Student: A phenylalanine on a loop stands out in this site on the target, a bacterial AAA family ATPase.

The target sequence is MTTSKNLVVGLVGVCTSGKTTLGTRLKAQGYHVRHIAQEHSFVKDMWQRIAKPDMLIFLDVSYEVSKQRRSMDWTQADYNEQQRRLMHAREHADLHIQTDLLNAEEVEAQALAFLKKAGSETE

The starting minibinder is GEEEEEEEEEEEEVELANEVDFKMWRIVKKLGLDLNNLNDMAVFLKAMRKWAKEKGEKKMKRIMKIMPRIMNEEHLKLLAKVLAAQ

Co-folded model of the target and the binder:
């Protein structure tokens, strides 16, 4: 299963949204993935300043689910701050995946379906 | 070849930018800084320089080039004032 390897895929989302897991899975499928630390950034569009992805995927999660995934030091205020720093990326994302009810395989399946369609249309 | 080296350099720059961005956040949080305050920006710069020096001369130069590229305009104006006073 192959798609254009020239597409740079950027991943953004709050801590515990599954960015690292999805990134690893997409790389195993041959995609060029860049992790972007937008959730800690003091500049609203850090995601496009250095990483410059062709496709941006936003991994979303509710506070309640994110708290279950994180073991300590994760308050509503921490979550709200990360989401605030992510607002620009959310507005510009090519794909939104709400992960509350999805396992890693289901998240990957949605990302792959999108990326295969995007690669096909650019041909 | 050259294309593979160029991709590796881009990936290294992206990874370094993420590391710099995270460190900036951690310094601000740990020291309770307000980067809209001139004196706090000076404290911030000093802490960033100290951290960057620990990474070695070559990496320090790269860090100091990346940092302003991922700062907002208001913070950059204050950084410039701090640098001019040194």
């Amino acid at each position: 299963m192959t798609t254009s390897k020239n597409l740079v895929v950027g991943l953004v989302g709050v801590c515990t949204s599954g960015k690292t897991t999805l990134g690893t899975r997409l790389k195993a499928q041959g995609y060029h993935v860049r992790h972007i630390a937008q959730e800690h950034s003091f500049v609203k569009d850090m995601w496009q300043r250095i990483a410059k992805p062709d496709m941006l995927i936003f991994l979303d999660v509710s506070y309640e689910v994110s708290k279950q995934r994180r073991s300590m030091d994760w308050t509503q205020a921490d979550y709200n701050e990360q989401q605030r720093r992510l607002m620009h990326a959310r507005e510009h994302a090519d794909l939104h995946i709400q992960t509350d009810l999805l396992n890693a395989e289901e998240v990957e399946a949605q990302a792959l379906a999108f990326l295969k369609k995007a690669g096909s249309e650019t041909e | 070849g050259e294309e593979e080296e160029e991709e590796e350099e881009e990936e290294e720059e992206v990874e370094l930018a993420n590391e710099v961005d995270f460190k900036m956040w951690r310094i601000v949080k740990k020291l309770g800084l307000d980067l809209n305050n001139l004196n706090d920006m000076a404290v911030f710069l000093k802490a960033m320089r100290k951290w960057a020096k620990e990474k070695g001369e070559k990496k320090m130069k790269r860090i100091m080039k990346i940092m302003p590229r991922i700062m907002n305009e208001e913070h950059l104006k204050l950084l410039a004032k701090v640098l001019a006073a040194q």

How do they meet?

Tutor: Every structure and binding outcome here is computed, not measured. That phenylalanine is target F42, touched by binder M24, W25 and V28. The same binder helix, its first, also runs past target H32, R34, H40 and I50, while the third reaches target M46, R49 and I50.

Student: What does the first round's mutation, V14→F, do?

Tutor: It comes out behind the start in the prediction. On the first helix, valine rests against target R34, I50 and A51. Phenylalanine loses I50, and binder N18 lets go of target I36 and A37, suggesting that the ring displaces the helix.

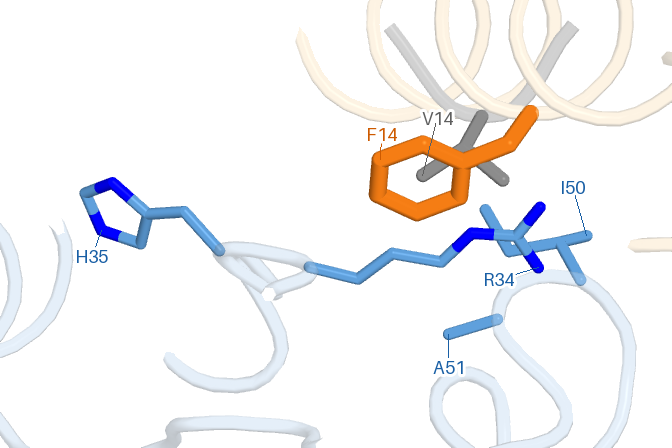
V14→F beside target R34, H35, I50 and A51, with the old side chain gray, the new orange and target residues blue. Each close-up shows one of several predicted models, with close polar atoms joined by dashes; the text follows the consensus of the predictions, so the two can differ.

Student: And I70→W, on the third helix?

Tutor: Predicted binding is greatly reduced. Isoleucine nestles against target M46 and I50, but with tryptophan the binder cannot be placed reliably. The indole is probably too large for that spot.

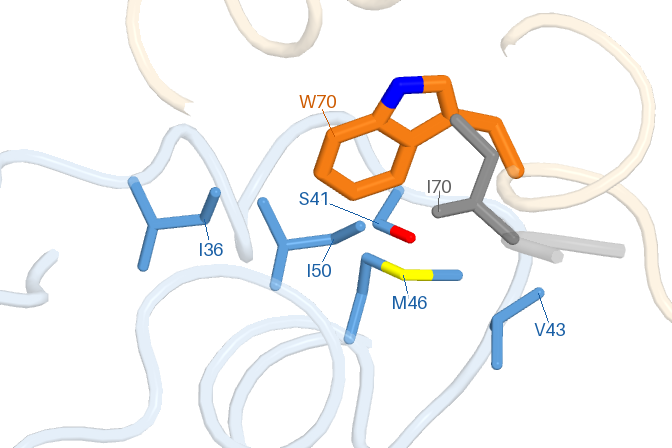
I70→W with target I36, S41, V43, M46 and I50.

Student: What about D21→R, on the first helix?

Tutor: It scores far below the parent, our best design so far. Aspartate hydrogen-bonds to target S41 and touches M46. Arginine leaves no trustworthy arrangement, perhaps because it is too long for this close approach.

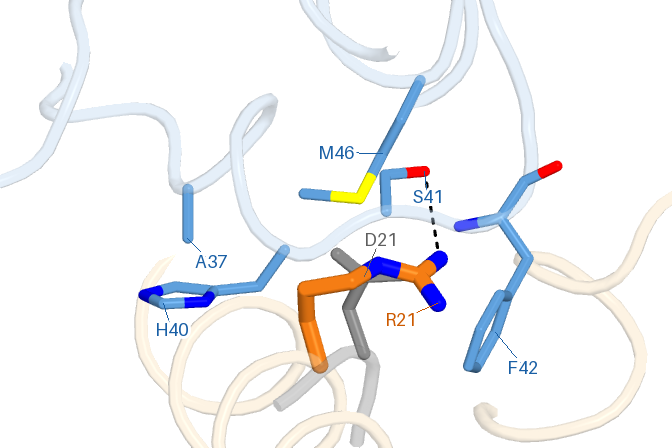
D21→R with target A37, H40, S41, F42 and M46.

Student: How does E11→D fare, earlier on that helix?

Tutor: It comes out ahead in the prediction and becomes the parent. Aspartate keeps the hydrogen bond and packing with target H32 and the salt bridge to R34, but no longer lies against R34. The contacts alone don't explain the gain.

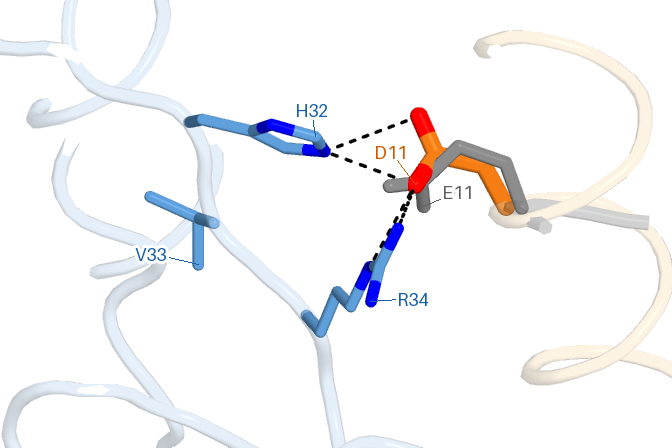
E11→D with target H32, V33 and R34.

Student: And W25→Q?

Tutor: That is expected to reduce affinity sharply. Tryptophan lies against target H40 and F42. Glutamine still touches F42 and hydrogen-bonds to target R85 and the H40 backbone, but polar bonds seem a poor substitute for an aromatic face.

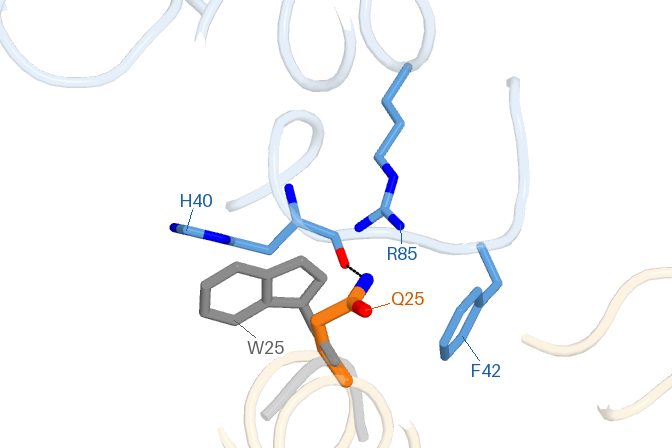
W25→Q with target H40, F42 and R85.

Student: Suppose E13→K, D21→R and N72→G come together.

Tutor: They score far below the parent, with no dependable placement. Previously, binder E13 touches target I50, D21 bonds to target S41, and loop residue N72 bonds to the target F42 backbone. D21→R is damaging alone, so the other mutations can't be judged.

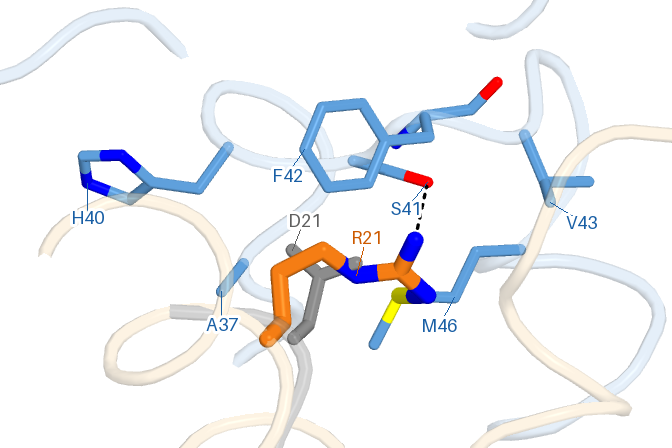
D21→R with target A37, H40, S41, F42, V43 and M46.

Student: What happens with the charge reversal E10→K?

Tutor: Predicted binding is essentially unchanged, and the parent keeps E10. Its salt bridge to target R34 gives way to lysine lying along R34 and bonding to the target I50 backbone. Binder E7 now pairs with R34, which may compensate.

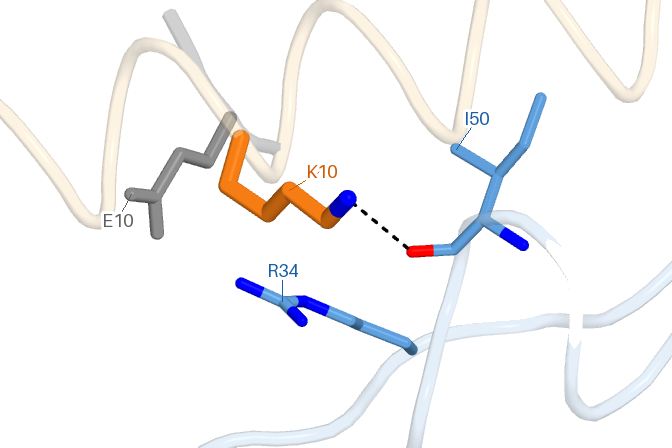
E10→K with target R34 and I50.

Student: How about D11→E, W25→D and M71→F?

Tutor: The set falls behind in the prediction. Binder E11 leaves target H32 and R34 for K27, and D25 trades aromatic packing for a salt bridge to target R85. In the binder loop, F71 keeps the backbone bond to target R49 and adds contact with F42, while binder R69 loses its bond to R49. The blame can't be divided.

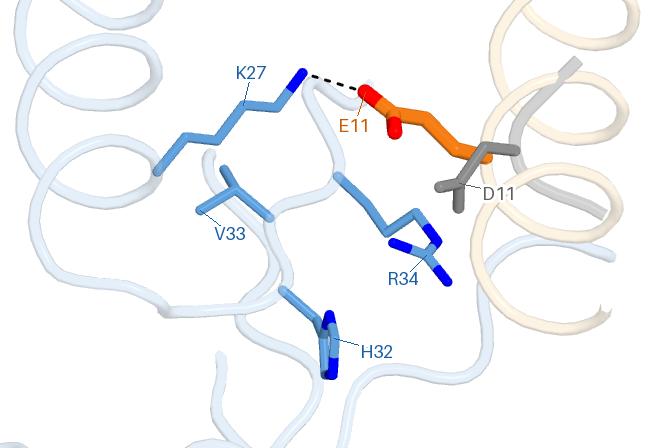
D11→E with target K27, H32, V33 and R34.

Student: And E7→H, N18→Q and V28→L, all on the first helix?

Tutor: Predicted binding drops steeply. Binder H7 adds a hydrogen bond to target H32, Q18 keeps the bonds to the target H35 and A37 backbone but loses A37 packing, and L28 still meets target F42. Binder D21 and I70 both lose target M46, hinting at a shifted fit.

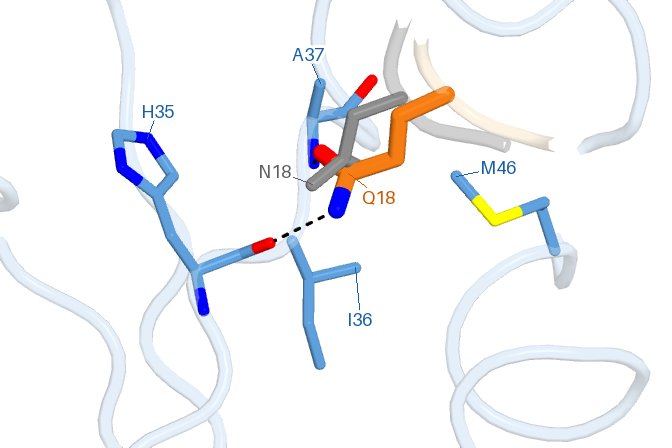
N18→Q with target H35, I36, A37 and M46.

Student: What of D11→E and M71→F with K55→N?

Tutor: This round scores far below the parent and yields no convincing complex. In the parent, D11 holds target H32 and R34, and M71 bonds to target R49. Binder K55, on the second helix, has no steady target contact, so the cause is unclear.

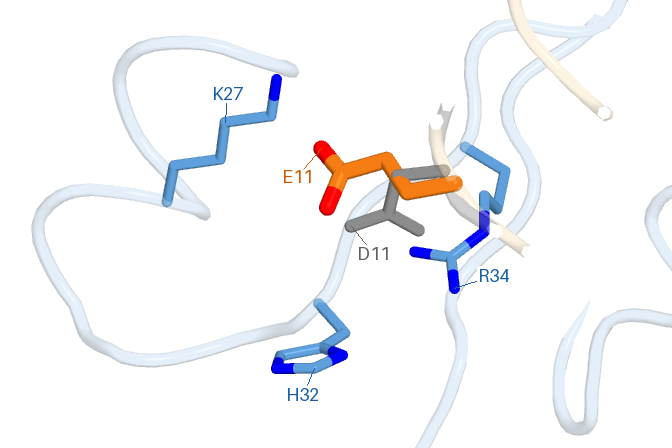
D11→E with target K27, H32 and R34.

Student: Then E13→N, A17→Y and H75→F?

Tutor: They come out far behind, and the prediction finds no settled position for the binder. Its E13 and A17 originally touch target I50, and fourth-helix H75 touches target F42. Tyrosine may not fit where alanine sits, though that mutation isn't isolated.

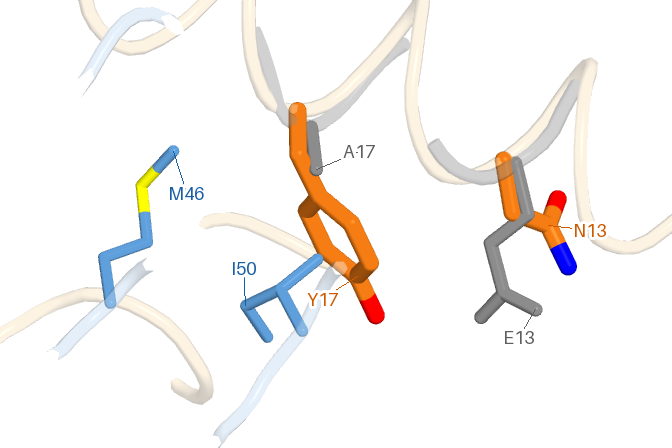
A17→Y and E13→N with target M46 and I50.

Student: What do D11→E, D21→S and W25→F give?

Tutor: Predicted binding is improved, making this the parent. Binder S21 gives up target S41 and M46 to sit against H40. F25 keeps target H40 and exchanges F42 for R85, whose flat, charged end can suit a ring. E11 lies along target R34 again, and binder N72 bonds backbone to backbone with target F42, although binder M71 loses its bond to target R49. No single mutation can claim the gain.

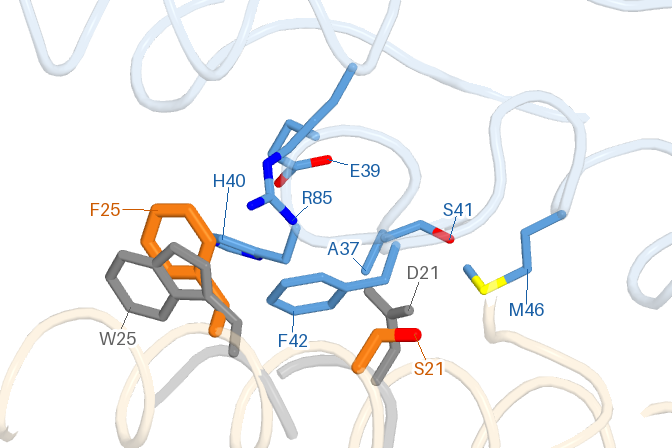
D21→S and W25→F with target A37, E39, H40, S41, F42, M46 and R85.

Student: From there, what about E10→W, E11→Q and V28→R?

Tutor: Expected affinity is much lower. Binder positions 10 and 11 surrender their salt bridges to target R34, bonding instead to the target backbone at A51 and V33, while E7 takes up R34. Binder R28 still touches target F42 but brings positive charge near target R85. Lost attraction and new repulsion may both contribute.

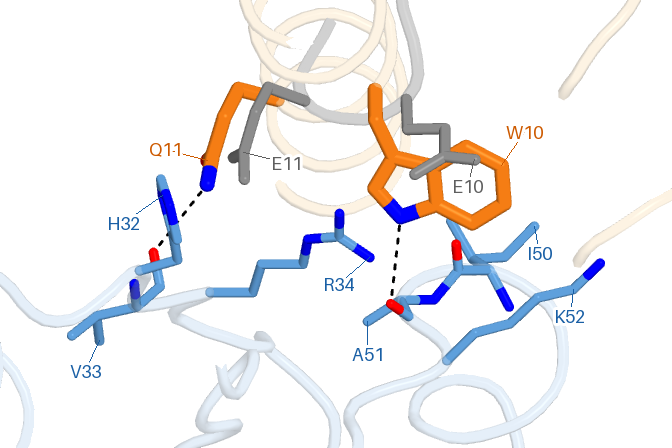
E10→W and E11→Q with target H32, V33, R34, I50, A51 and K52.

Student: And V28→S alone?

Tutor: It scores about level with the parent, so valine stays. Serine only grazes target F42, but binder H75 gains contact with that ring, possibly making up the difference.

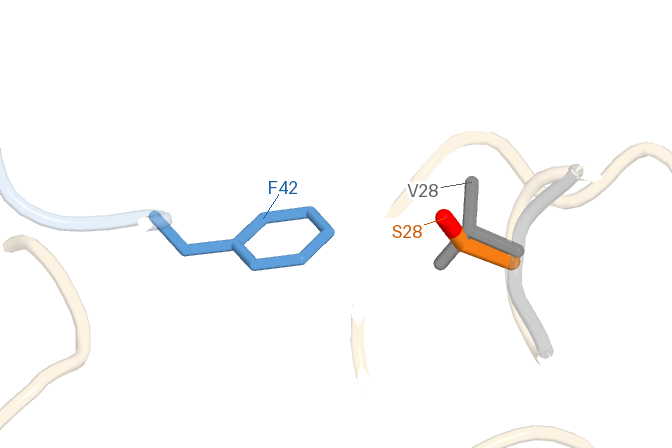
V28→S with target F42.

Student: How do E10→N, M24→F and M71→Y do?

Tutor: They land far behind in the prediction. Binder N10 loses the salt bridge to target R34, F24 meets target F42 as methionine does, and position 71 still only brushes the target. Binder N72 bonds differently to F42, and E11 stops resting on target H32. Nothing here clearly explains so large a drop.

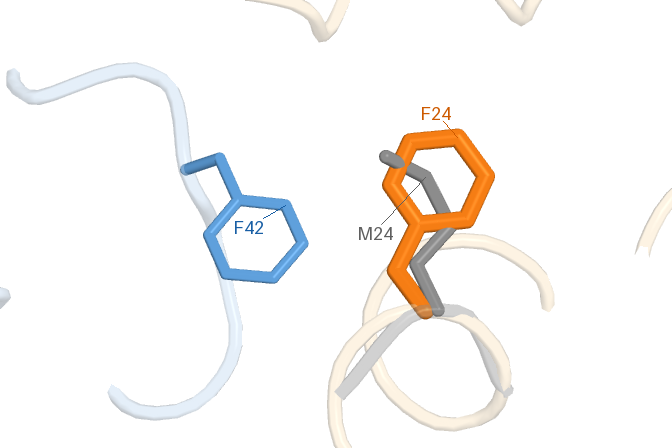
M24→F with target F42.

Student: What about S21→D, F22→W and F25→W?

Tutor: Predicted binding is strongly reduced. Binder D21 returns to target S41 and M46, W25 returns to target F42, and W22 touches target H40 as phenylalanine does. Meanwhile binder K29 loses its salt bridge to target D78, L35 loses target F42, and N18 loses target I36. Crowding around H40 is plausible but unproven.

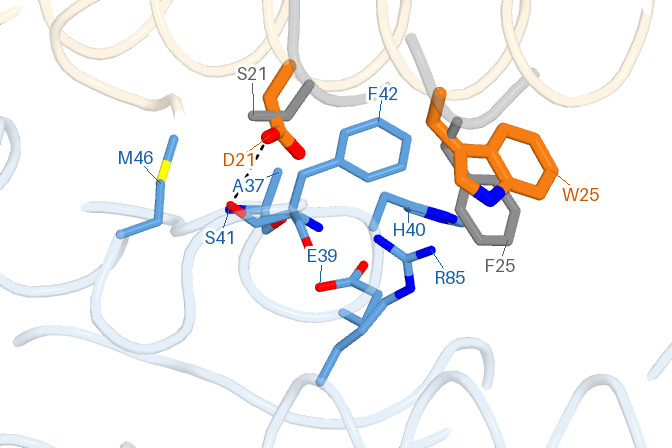
S21→D and F25→W with target A37, E39, H40, S41, F42, M46 and R85.

Student: And E11→D on this parent?

Tutor: It scores above the parent and is kept. Again, aspartate retains target H32 and the R34 salt bridge while shedding the packing against R34. The same result in two backgrounds suggests that the shorter acid fits better, perhaps because it has less flexibility to lose.

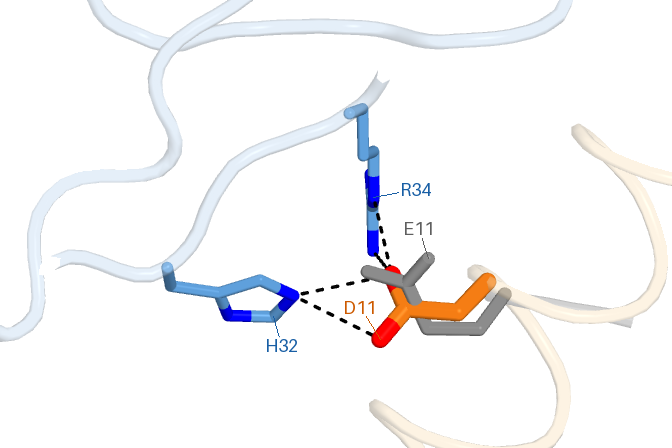
E11→D with target H32 and R34.

Student: Which design is best overall?

Tutor: That one, which carries E11→D, D21→S and W25→F. It comes out far ahead of the start, with a confidently predicted interface.

Its sequence is GEEEEEEEEEDEEVELANEVSFKMFRIVKKLGLDLNNLNDMAVFLKAMRKWAKEKGEKKMKRIMKIMPRIMNEEHLKLLAKVLAAQ

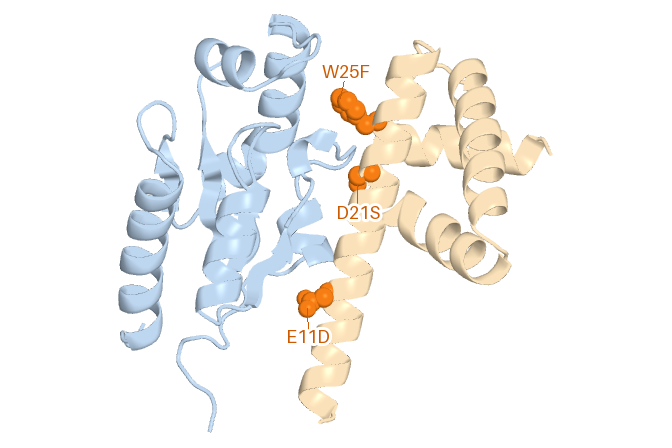
The final complex, with the target pale blue, the binder pale orange and side chains that differ from the start as orange spheres.

Student: So what does this target want from a binder?

Tutor: The predictions favor acids facing target H32 and R34, especially aspartate at binder position 11, while position 10 tolerates lysine with E7 nearby. They favor compact hydrophobic residues, V14 and I70, around target I50, and the best design retains N18 against the target H35 and A37 backbone. Near target H40, they prefer small S21 and aromatic F25 in combination, alongside F22. Binder M24, V28, L35 and the N72 backbone surround target F42, though position 28 accepts serine, and binder K29 pairs with target D78. They argue against large rings at 14 or 70, arginine at 21, and a polar replacement for the ring at 25.